# Antibody Fv designs against Ligilactobacillus salivarius PTS lactose/cellobiose transporter subunit IIA

Target sequence: MEETVTKNKEKNLQLVMSIIVDAGNAKALAVKAIKEAKIGNQDTAQATLRKARDVLTDAHNAQTEMLMQEAQENYDVVTLLTVHSQEHLMTAITYCDLATDFIDIYNKLNKF

Starting Fv, with its heavy chain (HC) and light chain (LC) each numbered sequentially: VH: QVQLQQSGPELEKPGASVKISCKASGYSSISLRINWVKQSHGKSLEWIGLIKINSGKTSYNQKFRGKATLTVDKSSSTAYMDLLSLTSEDSAVYFCARQNVLTGSLDYWGSGTPVTVSS VL: DIELTQSPAIMSASPGEKVTMTCSASSSVDDYHWYQQKSGTSPKRWIYDASTLASGVPGRFSGSGSGNSYSLTISSVEAEDDATYYCQQSGSLPSTFGSGTKVEIK

Computed backbone of the complex, before any changes:
């Protein structure tokens, strides 16, 4: 009983940490993609944004696993770290979506 | 800090199969992208493919489809490569390496697993 | 596949000399890296993103280039630089490596 609870806590911590890491990397890649577009490297910017979205998928997979546990009534205690992971994921999603528009804007500006 | 521990040297006959392991240890091992690289006769390096530890998703160099199979045991953070239908041309040192997600570079390398195929 | 052509295949240098090696891609790719490998050891990341030195790499090393042509320069070689240097592109699948430049220090 106590060993099973400890394994679930370790698994959930690993999921939470993987969300933070993957979301952070996705944001960093999206920033890099925008930077490349700013200096006129449109093809590199698009390739880097695709890498960012691939990494973001890994964070989504970890969140999906946590949601599946709740659907099976395997609830865990919400911690500050859990909330922090969701904040990272939400900001990464938004940043990647906005990066598409920023790249388009820089593309138009560089043609002037 | 991530460390990659590879299994030891293998000596096999033509037509056999071999399974090479690469165990990741360290704080961030659950988000690893493990790449496999073949080095023939201490010279040329060839990218075989990669596997994501979290999901088991793979990407292969077409040259190695049907020769190499990449798998993962997520609970032990261990990546595996199976080499099938061995020939003398599969004799090489096989490395696993972590791909840095931000740069795409291979920033940590295992020590390598020598595979020798002889009759 | 993007072919990486390294030149020269082998070079000799005396301590203190400046050496430069090149890596040419068959088509333009931006994600270029360099690895140092000493005999009997694993490769080590040496330069990534064309010009950024990996941790612990001496300042006498530099990387430069863009488009299809990249170079690694050692401003003043030392005996410990005796190794083979490989370039890699990671921008297009499959990832590919150059054939290596062996630097022999006399």
């Amino acid at each position: 009983m106590e060993e099973t609870v400890t394994k679930n806590k370790e698994k959930n911590l690993q999921l939470v940490m993987s969300i933070i890491v993957d979301a952070g990397n996705a944001k960093a890649l999206a920033v890099k993609a925008i930077k490349e577009a700013k200096i006129g490297n449109q093809d590199t910017a698009q390739a880097t944004l695709r890498k960012a979205r691939d990494v973001l998928t890994d964070a989504h997979n970890a969140q999906t696993e946590m949601l599946m546990q709740e659907a099976q009534e395997n609830y865990d205690v919400v911690t500050l770290l859990t909330v922090h992971s969701q904040e990272h994921l939400m900001t990464a999603i938004t940043y990647c979506d906005l990066a598409t528009d920023f790249i388009d804007i820089y593309n138009k500006l560089n043609k002037f | 800090q991530v460390q990659l521990q590879q299994s030891g040297p293998e000596l096999e006959k033509p037509g056999a199969s071999v399974k090479i392991s690469c165990k990741a240890s360290g704080y961030s091992s659950i988000s690893l992208r493990i790449n496999w690289v073949k080095q023939s006769h201490g010279k040329s390096l060839e990218w075989i493919g990669l596997i994501k530890i979290n999901s088991g998703k793979t990407s292969y160099n077409q040259k190695f489809r049907g020769k190499a199979t990449l798998t993962v045991d997520k609970s032990s953070s261990t990546a595996y490569m199976d080499l099938l239908s061995l020939t003398s041309e599969d004799s090489a040192v096989y490395f696993c390496a972590r791909q840095n997600v931000l740069t795409g570079s291979l920033d940590y390398w295992g020590s390598g697993t020598p595979v020798t195929v002889s009759s | 596949d993007i072919e990486l052509t390294q030149s020269p295949a082998i070079m000799s240098a005396s301590p203190g000399e400046k050496v430069t090696m090149t890596c040419s891609a068959s088509s333009s790719v931006d994600d270029y890296h360099w690895y140092q490998q000493k005999s009997g050891t694993s490769p080590k990341r040496w330069i990534y993103d064309a010009s950024t030195l990996a941790s612990g790499v001496p300042g006498r090393f530099s990387g430069s280039g863009s488009g299809n042509s990249y170079s690694l320069t050692i401003s003043s070689v030392e005996a410990e630089d005796d190794a083979t240097y490989y370039c890699q592109q990671s921008g297009s699948l499959p990832s590919t490596f150059g054939s290596g430049t062996k630097v022999e220090i006399k």

All structures and outcomes here are model predictions, and none comes from an experiment.

## Design 1: HC Y27F and LC S90L

HC Y27F with LC S90L leaves predicted binding essentially unchanged, so the starting Fv remains the baseline. HC Y27 rests against target M17 and LC S90 grazes target K51, while neither replacement holds a steady contact. The pose shifts: HC I30 meets target V21, LC D30 meets target A47, and the HC T103 backbone hydrogen-bonds to target K51. These gains may offset the losses.

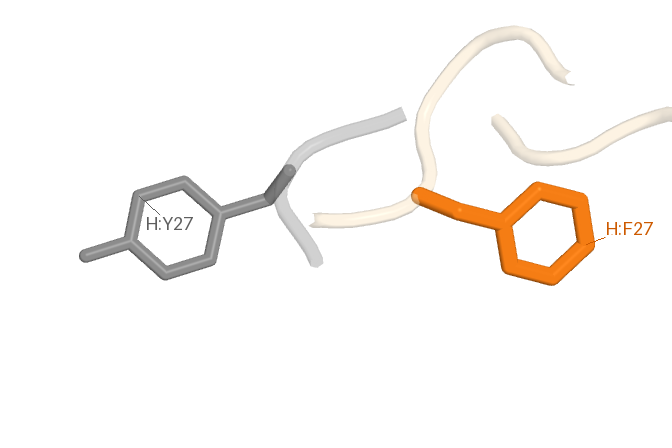
HC Y27F, with the old binder laid onto the new pose, the old side chain gray and the new one orange; no target residue (blue in close-ups) is near enough to draw. Here and below, any dashes link polar atoms that lie close in one sampled model; the description keeps to bonds found in a majority of the models.

## Design 2: HC K52H and LC D30H

The pairing of HC K52H and LC D30H is predicted to be harmless but brings no gain, and is not kept. HC K52 forms salt bridges with target D54 and D58, whereas histidine only hydrogen-bonds to D58. HC K57 picks up a salt bridge to target D54, which may compensate. LC H30 loses the aspartate's hydrogen bond to target T44 but lies against T44 and A47.

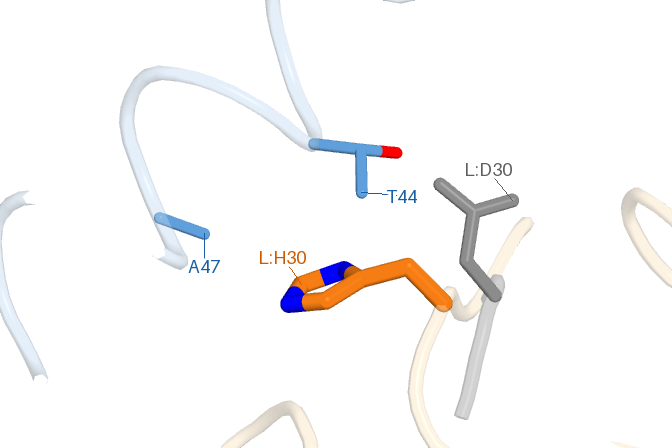
LC D30H beside target T44 and A47.

## Design 3: HC S31Y

HC S31Y ranks far worse than the baseline and is dropped. The serine lightly brushes target S18, V21 and D22, and with tyrosine the model cannot place the Fv reliably. The ring may be too bulky for the way CDR-H1 sits in this baseline.

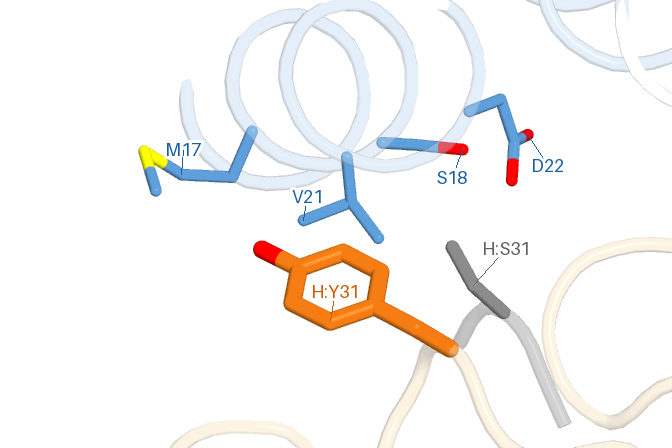
HC S31Y with target M17, S18, V21 and D22.

## Design 4: HC K52I and HC V101P

With HC K52I and HC V101P, predicted binding is sharply reduced, and the baseline stands. Isoleucine cannot replace the lysine's salt bridges to target D54 and D58. HC V101 sits against target N25 and V55, and proline would constrain the CDR-H3 backbone there. No dependable pose emerges, and either mutation could be responsible.

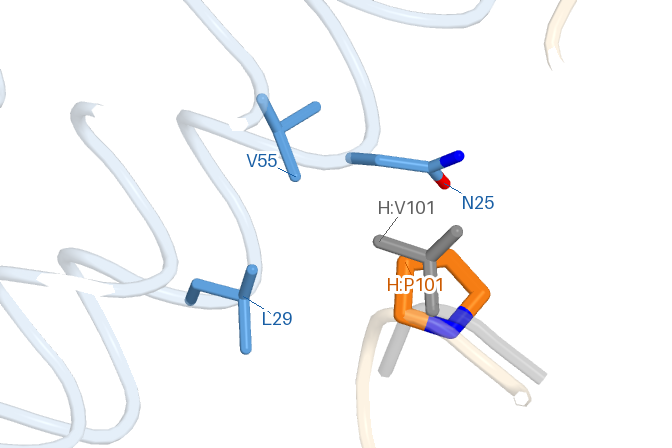
HC V101P near target N25, L29 and V55.

## Design 5: HC I30S and HC S31L

For HC I30S plus HC S31L, the predicted effect is strongly negative, and neither is kept. The first removes a hydrophobic side chain that leans on target Q14 and S18. The second adds bulk where serine skims target S18, V21 and D22. Lost packing and crowding are both plausible, but the modelled complex is too uncertain to tell.

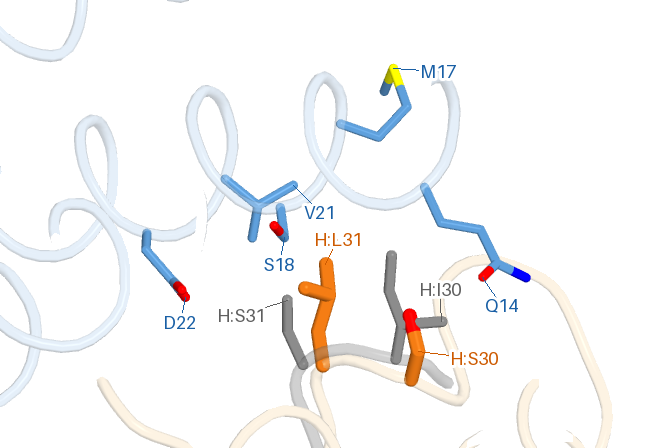
HC I30S and HC S31L with target Q14, M17, S18, V21 and D22.

## Design 6: LC D49G

LC D49G ranks about level with the baseline and is not adopted. This CDR-L2 aspartate makes only glancing contact with target K32, and glycine makes none that lasts. Despite their opposite charges, the aspartate and lysine seem to contribute little as a pair.

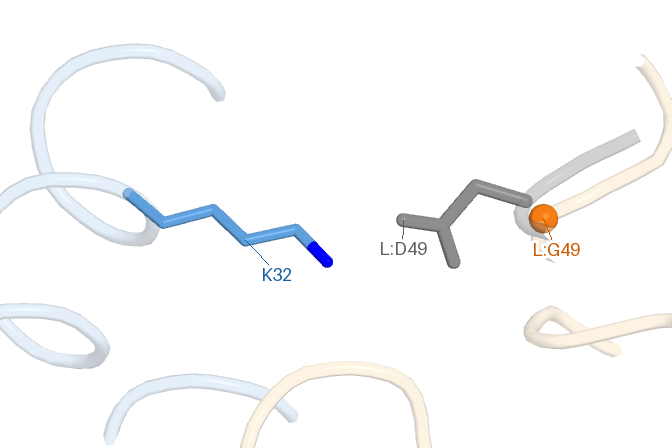
LC D49G next to target K32.

## Design 7: LC D30S

LC D30S is predicted to be helpful and enters the baseline. The CDR-L1 aspartate lies against target T44 and hydrogen-bonds to it, while serine hardly reaches it. The mutation also removes a negative charge, but the contacts do not explain the gain.

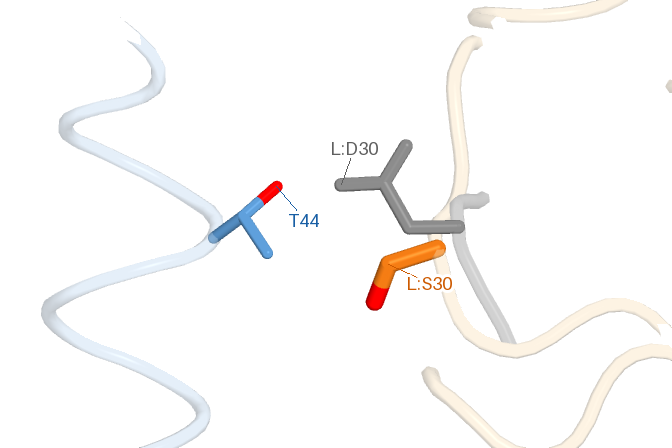
LC D30S beside target T44.

## Design 8: HC S28T and HC Q99Y

HC S28T with HC Q99Y improves predicted binding, and both join the baseline. Neither original residue has a steady target contact. Threonine adds a methyl group and settles against target M17 and V21, a suitably hydrophobic patch of helix, while HC Y99 just grazes target K51.

The pose shifts, so that HC I30 trades target M17 for Q14 and LC D31 loses its salt bridge to target K51. The threonine's packing is a plausible source of the gain, though neither mutation is tested alone.

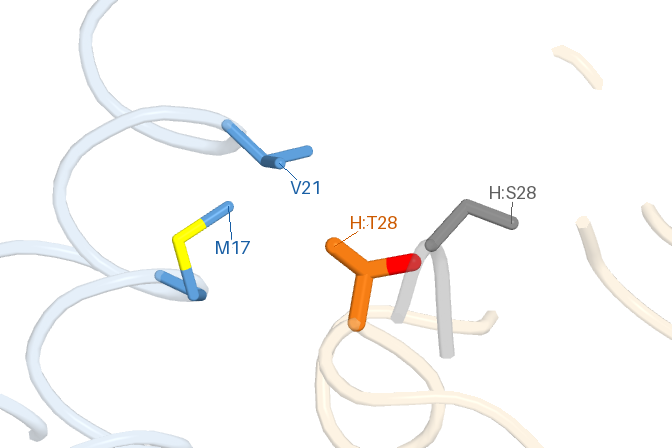
HC S28T with target M17 and V21, the old binder laid onto the new pose.

## Design 9: HC R33K

HC R33K makes the Fv less likely to bind, by the model, so arginine stays. HC R33 forms salt bridges with target D54 and D58, and lysine holds neither despite its equal charge. Arginine's longer reach and broad guanidinium group probably suit acids a helical turn apart. HC S31 also loses a hydrogen bond to target D22, although LC D31 regains its bridge to target K51.

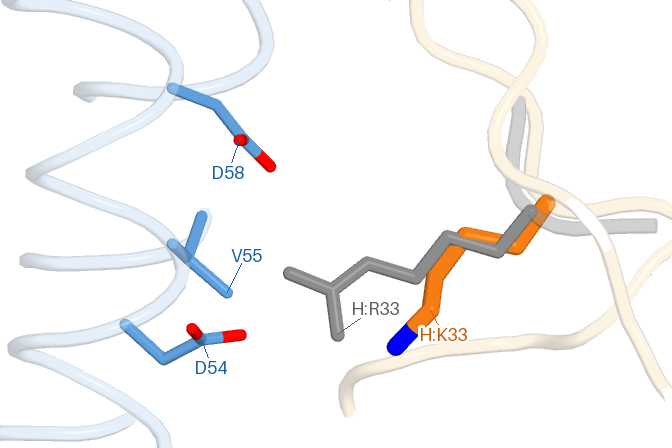
HC R33K with target D54, V55 and D58.

## Design 10: HC Y27H and HC Y99R

Together, HC Y27H and HC Y99R rank far worse and are discarded. Histidine loses the contact HC Y27 makes with target L13 in this baseline. HC R99 puts a positive charge close to target K51, which is likely repulsive. LC D31 bridges to that lysine again, but HC T28 comes away from target M17 and V21, and HC I30 from target Q14. The damage cannot be assigned to one mutation.

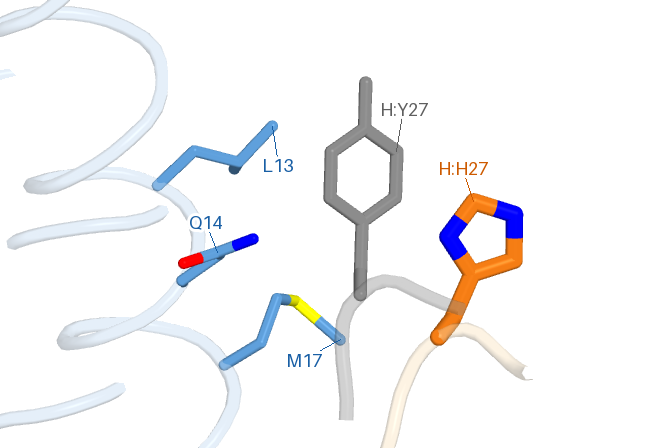
HC Y27H near target L13, Q14 and M17.

## Design 11: HC S31Y

On the updated baseline, HC S31Y is predicted to be very harmful and is not kept. Serine now hydrogen-bonds to target D22, a bond the much longer tyrosine probably cannot make from the same backbone position. The model finds no convincing placement for this variant.

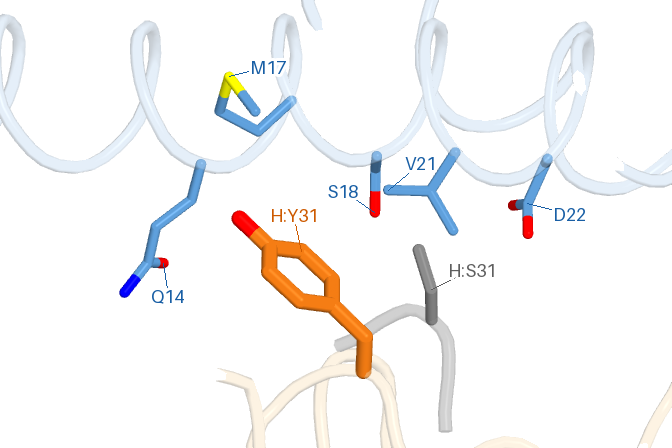
HC S31Y among target Q14, M17, S18, V21 and D22.

## Design 12: LC D31K

LC D31K greatly reduces predicted binding, so the baseline keeps aspartate. LC D31 has no steady contact here, but it pairs with target K51 in several earlier designs. Reversing its charge may bring repulsion from target K51 and K32, although the variant gives no reliable pose to confirm this.

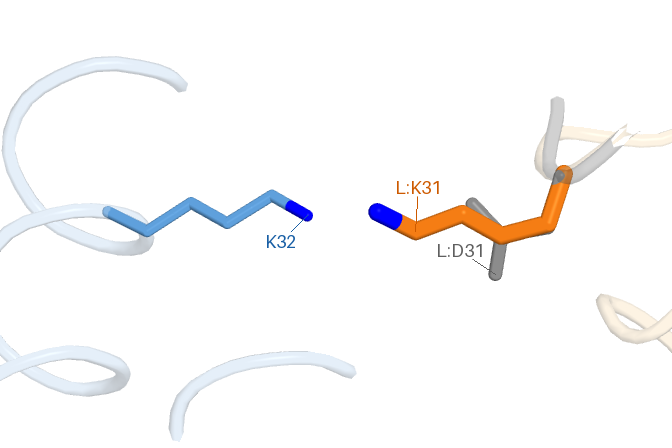
LC D31K and target K32, with the variant laid onto the earlier design's pose.

## Design 13: HC G104D and LC S30D

The predicted effect of HC G104D with LC S30D is positive, and this becomes the baseline. Where glycine has no lasting contact, HC D104 forms a salt bridge from CDR-H3 to target K51, giving that lysine an acidic partner again. LC S30D restores the starting residue, and neither serine nor aspartate engages the target steadily here. The new bridge is the likelier explanation, but its effect is not isolated.

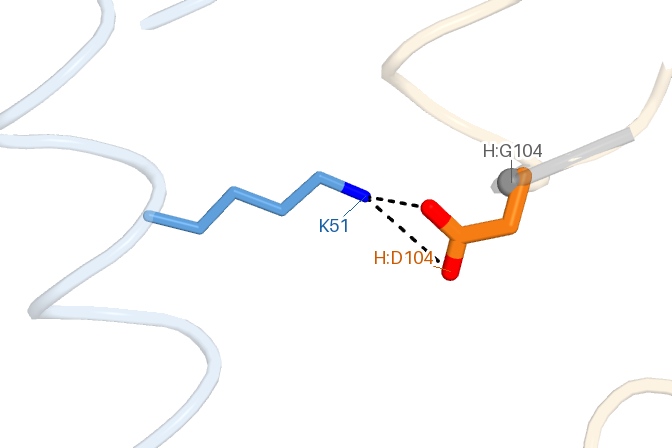
HC G104D beside target K51.

## Design 14: HC S31Y

With HC D104 in place, HC S31Y ranks far below the baseline and is set aside. It replaces the serine that hydrogen-bonds to target D22, and the model cannot settle on a complex. The added CDR-H3 salt bridge apparently does not help CDR-H1 accommodate the ring.

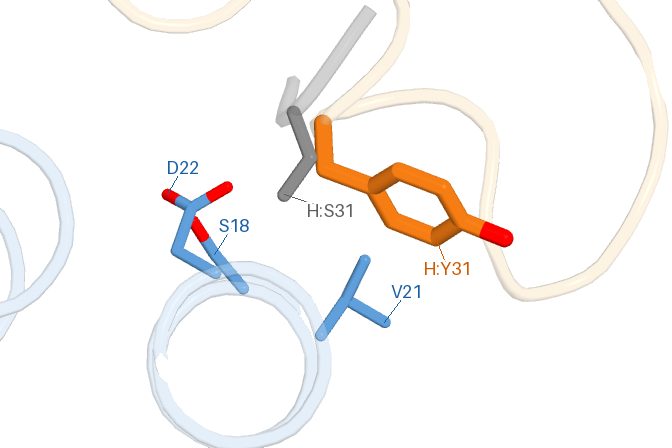
HC S31Y with target S18, V21 and D22.

## Design 15: HC S31Y and LC D31K

Combining HC S31Y with LC D31K makes binding much less likely, by the model, and the baseline holds. Tyrosine gives up the hydrogen bond to target D22 for a faint contact with target S18. LC K31 lies near target K32 and K51, supporting the idea of charge repulsion. CDR-H1 also loosens, as HC T28 leaves target M17 and V21 and HC I30 leaves target S18.

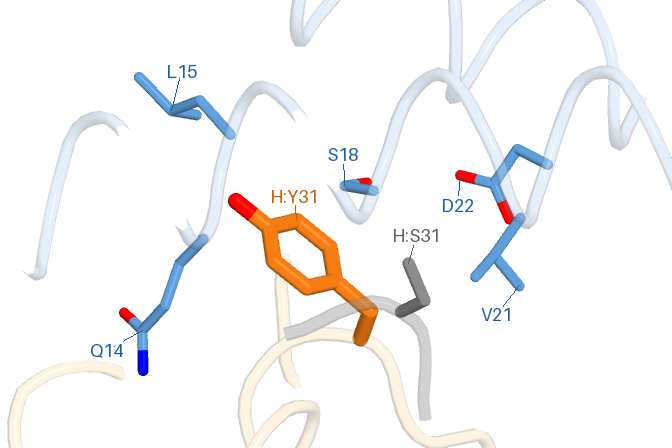
HC S31Y with target Q14, L15, S18, V21 and D22.

## Design 16: HC Y27F and HC S31Y

HC Y27F with HC S31Y ranks better, and both mutations are carried forward. HC F27 gives up the tyrosine's contacts with target L13 and M17. HC Y31 lacks the serine's bond to target D22, but lies against target S18, D58, N61 and A62 and hydrogen-bonds to the A62 backbone. HC S29 takes over the bond to target D22 and nestles against S18 and V21. In exchange, HC I30 loses its packing with target S18, HC V101 its packing with target K51, and HC K52 its bridge to target D58.

Only HC Y27F separates this design from design 14, so removing that hydroxyl is what makes HC Y31 acceptable here. Releasing HC position 27 from the target may let the loop rearrange and give the ring room.

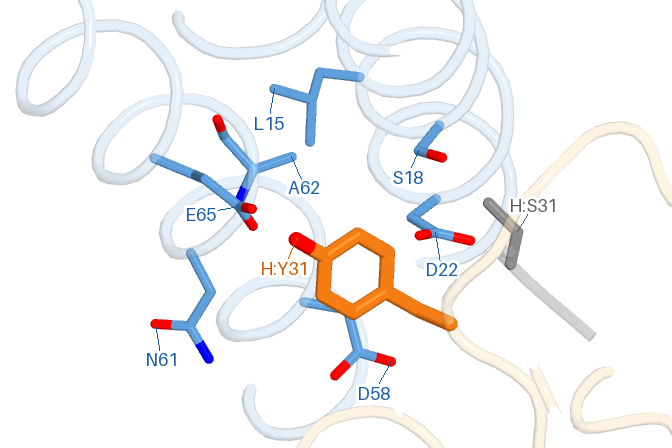
HC S31Y with target L15, S18, D22, D58, N61, A62 and E65.

## Design 17: HC Y31S and HC D104G

The reversions HC Y31S and HC D104G reduce predicted binding and are not adopted. Serine recovers the hydrogen bond to target D22 and still touches D58, but loses the ring's contacts with S18, N61 and A62. Glycine forfeits the salt bridge to target K51. New hydrogen bonds from HC N54 to target D58 and from LC D30 to target T44 apparently fall short of the combined loss.

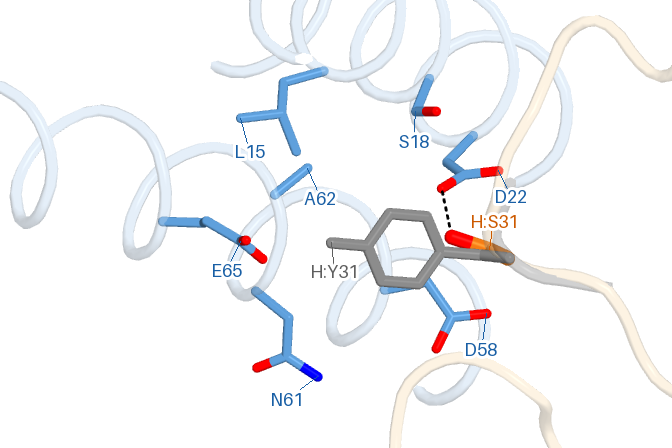
HC Y31S with target L15, S18, D22, D58, N61, A62 and E65.

## Design 18: HC Y31L and HC R33M

HC Y31L plus HC R33M has a strongly negative predicted effect, leaving the baseline as it is. Leucine lacks the tyrosine's ring and the hydroxyl suited to bonding with the target A62 backbone. Uncharged methionine cannot form salt bridges with target D54 and D58. Both losses could matter, but there is no trustworthy pose to inspect.

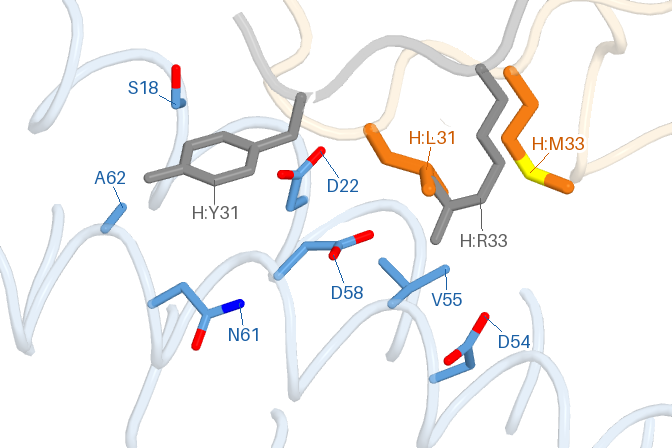
HC Y31L and HC R33M with target S18, D22, D54, V55, D58, N61 and A62.

## Final design: HC Y27F, S28T, S31Y, Q99Y and G104D

Design 16 is the best overall and ranks far better than the starting Fv, with moderate confidence in its predicted interface. Its LC is back to the starting sequence.

Final sequence: VH: QVQLQQSGPELEKPGASVKISCKASGFTSIYLRINWVKQSHGKSLEWIGLIKINSGKTSYNQKFRGKATLTVDKSSSTAYMDLLSLTSEDSAVYFCARYNVLTDSLDYWGSGTPVTVSS VL: DIELTQSPAIMSASPGEKVTMTCSASSSVDDYHWYQQKSGTSPKRWIYDASTLASGVPGRFSGSGSGNSYSLTISSVEAEDDATYYCQQSGSLPSTFGSGTKVEIK

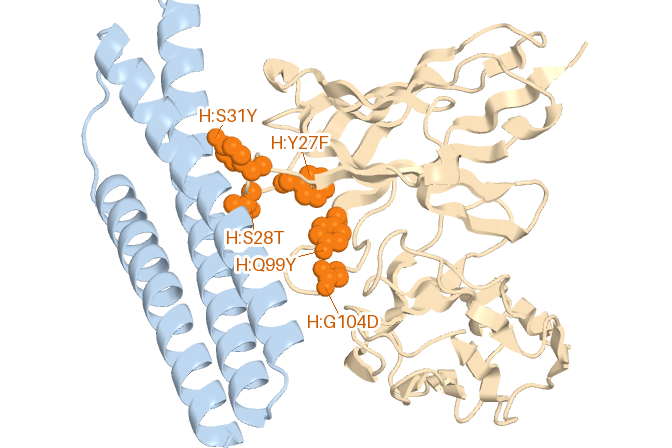
The whole final complex, with the target pale blue, the binder pale orange and side chains that differ from the start as orange spheres.

## What the predictions favor against this target

The predictions favor an HC-led interface that complements the charges on the target's helices. HC R33 pairs with target D54 and D58, and even lysine is a poorer choice there. HC K52 adds a bridge to target D54, framework HC K74 pairs with target E65, and acidic HC D104 meets target K51.

Around these charges, the model favors compact or aliphatic side chains: HC T28 on target M17 and V21, HC I30 on target Q14, HC V101 on target N25 and V55, and HC L102 on target N25 and L29. A small hydroxyl at HC S29 serves target D22. Tyrosine at HC position 31 reaches target N61 and A62, but is favored only alongside HC F27; with HC Y27, serine ranks far better.

The predictions argue against positive charge near target K32 and K51, most clearly at LC position 31 and possibly at HC position 99. Designs that put a hydrophobic residue in place of HC R33 or HC K52, shrink HC I30 or replace HC V101 with proline also fare badly, though each of those mutations is seen only in combination.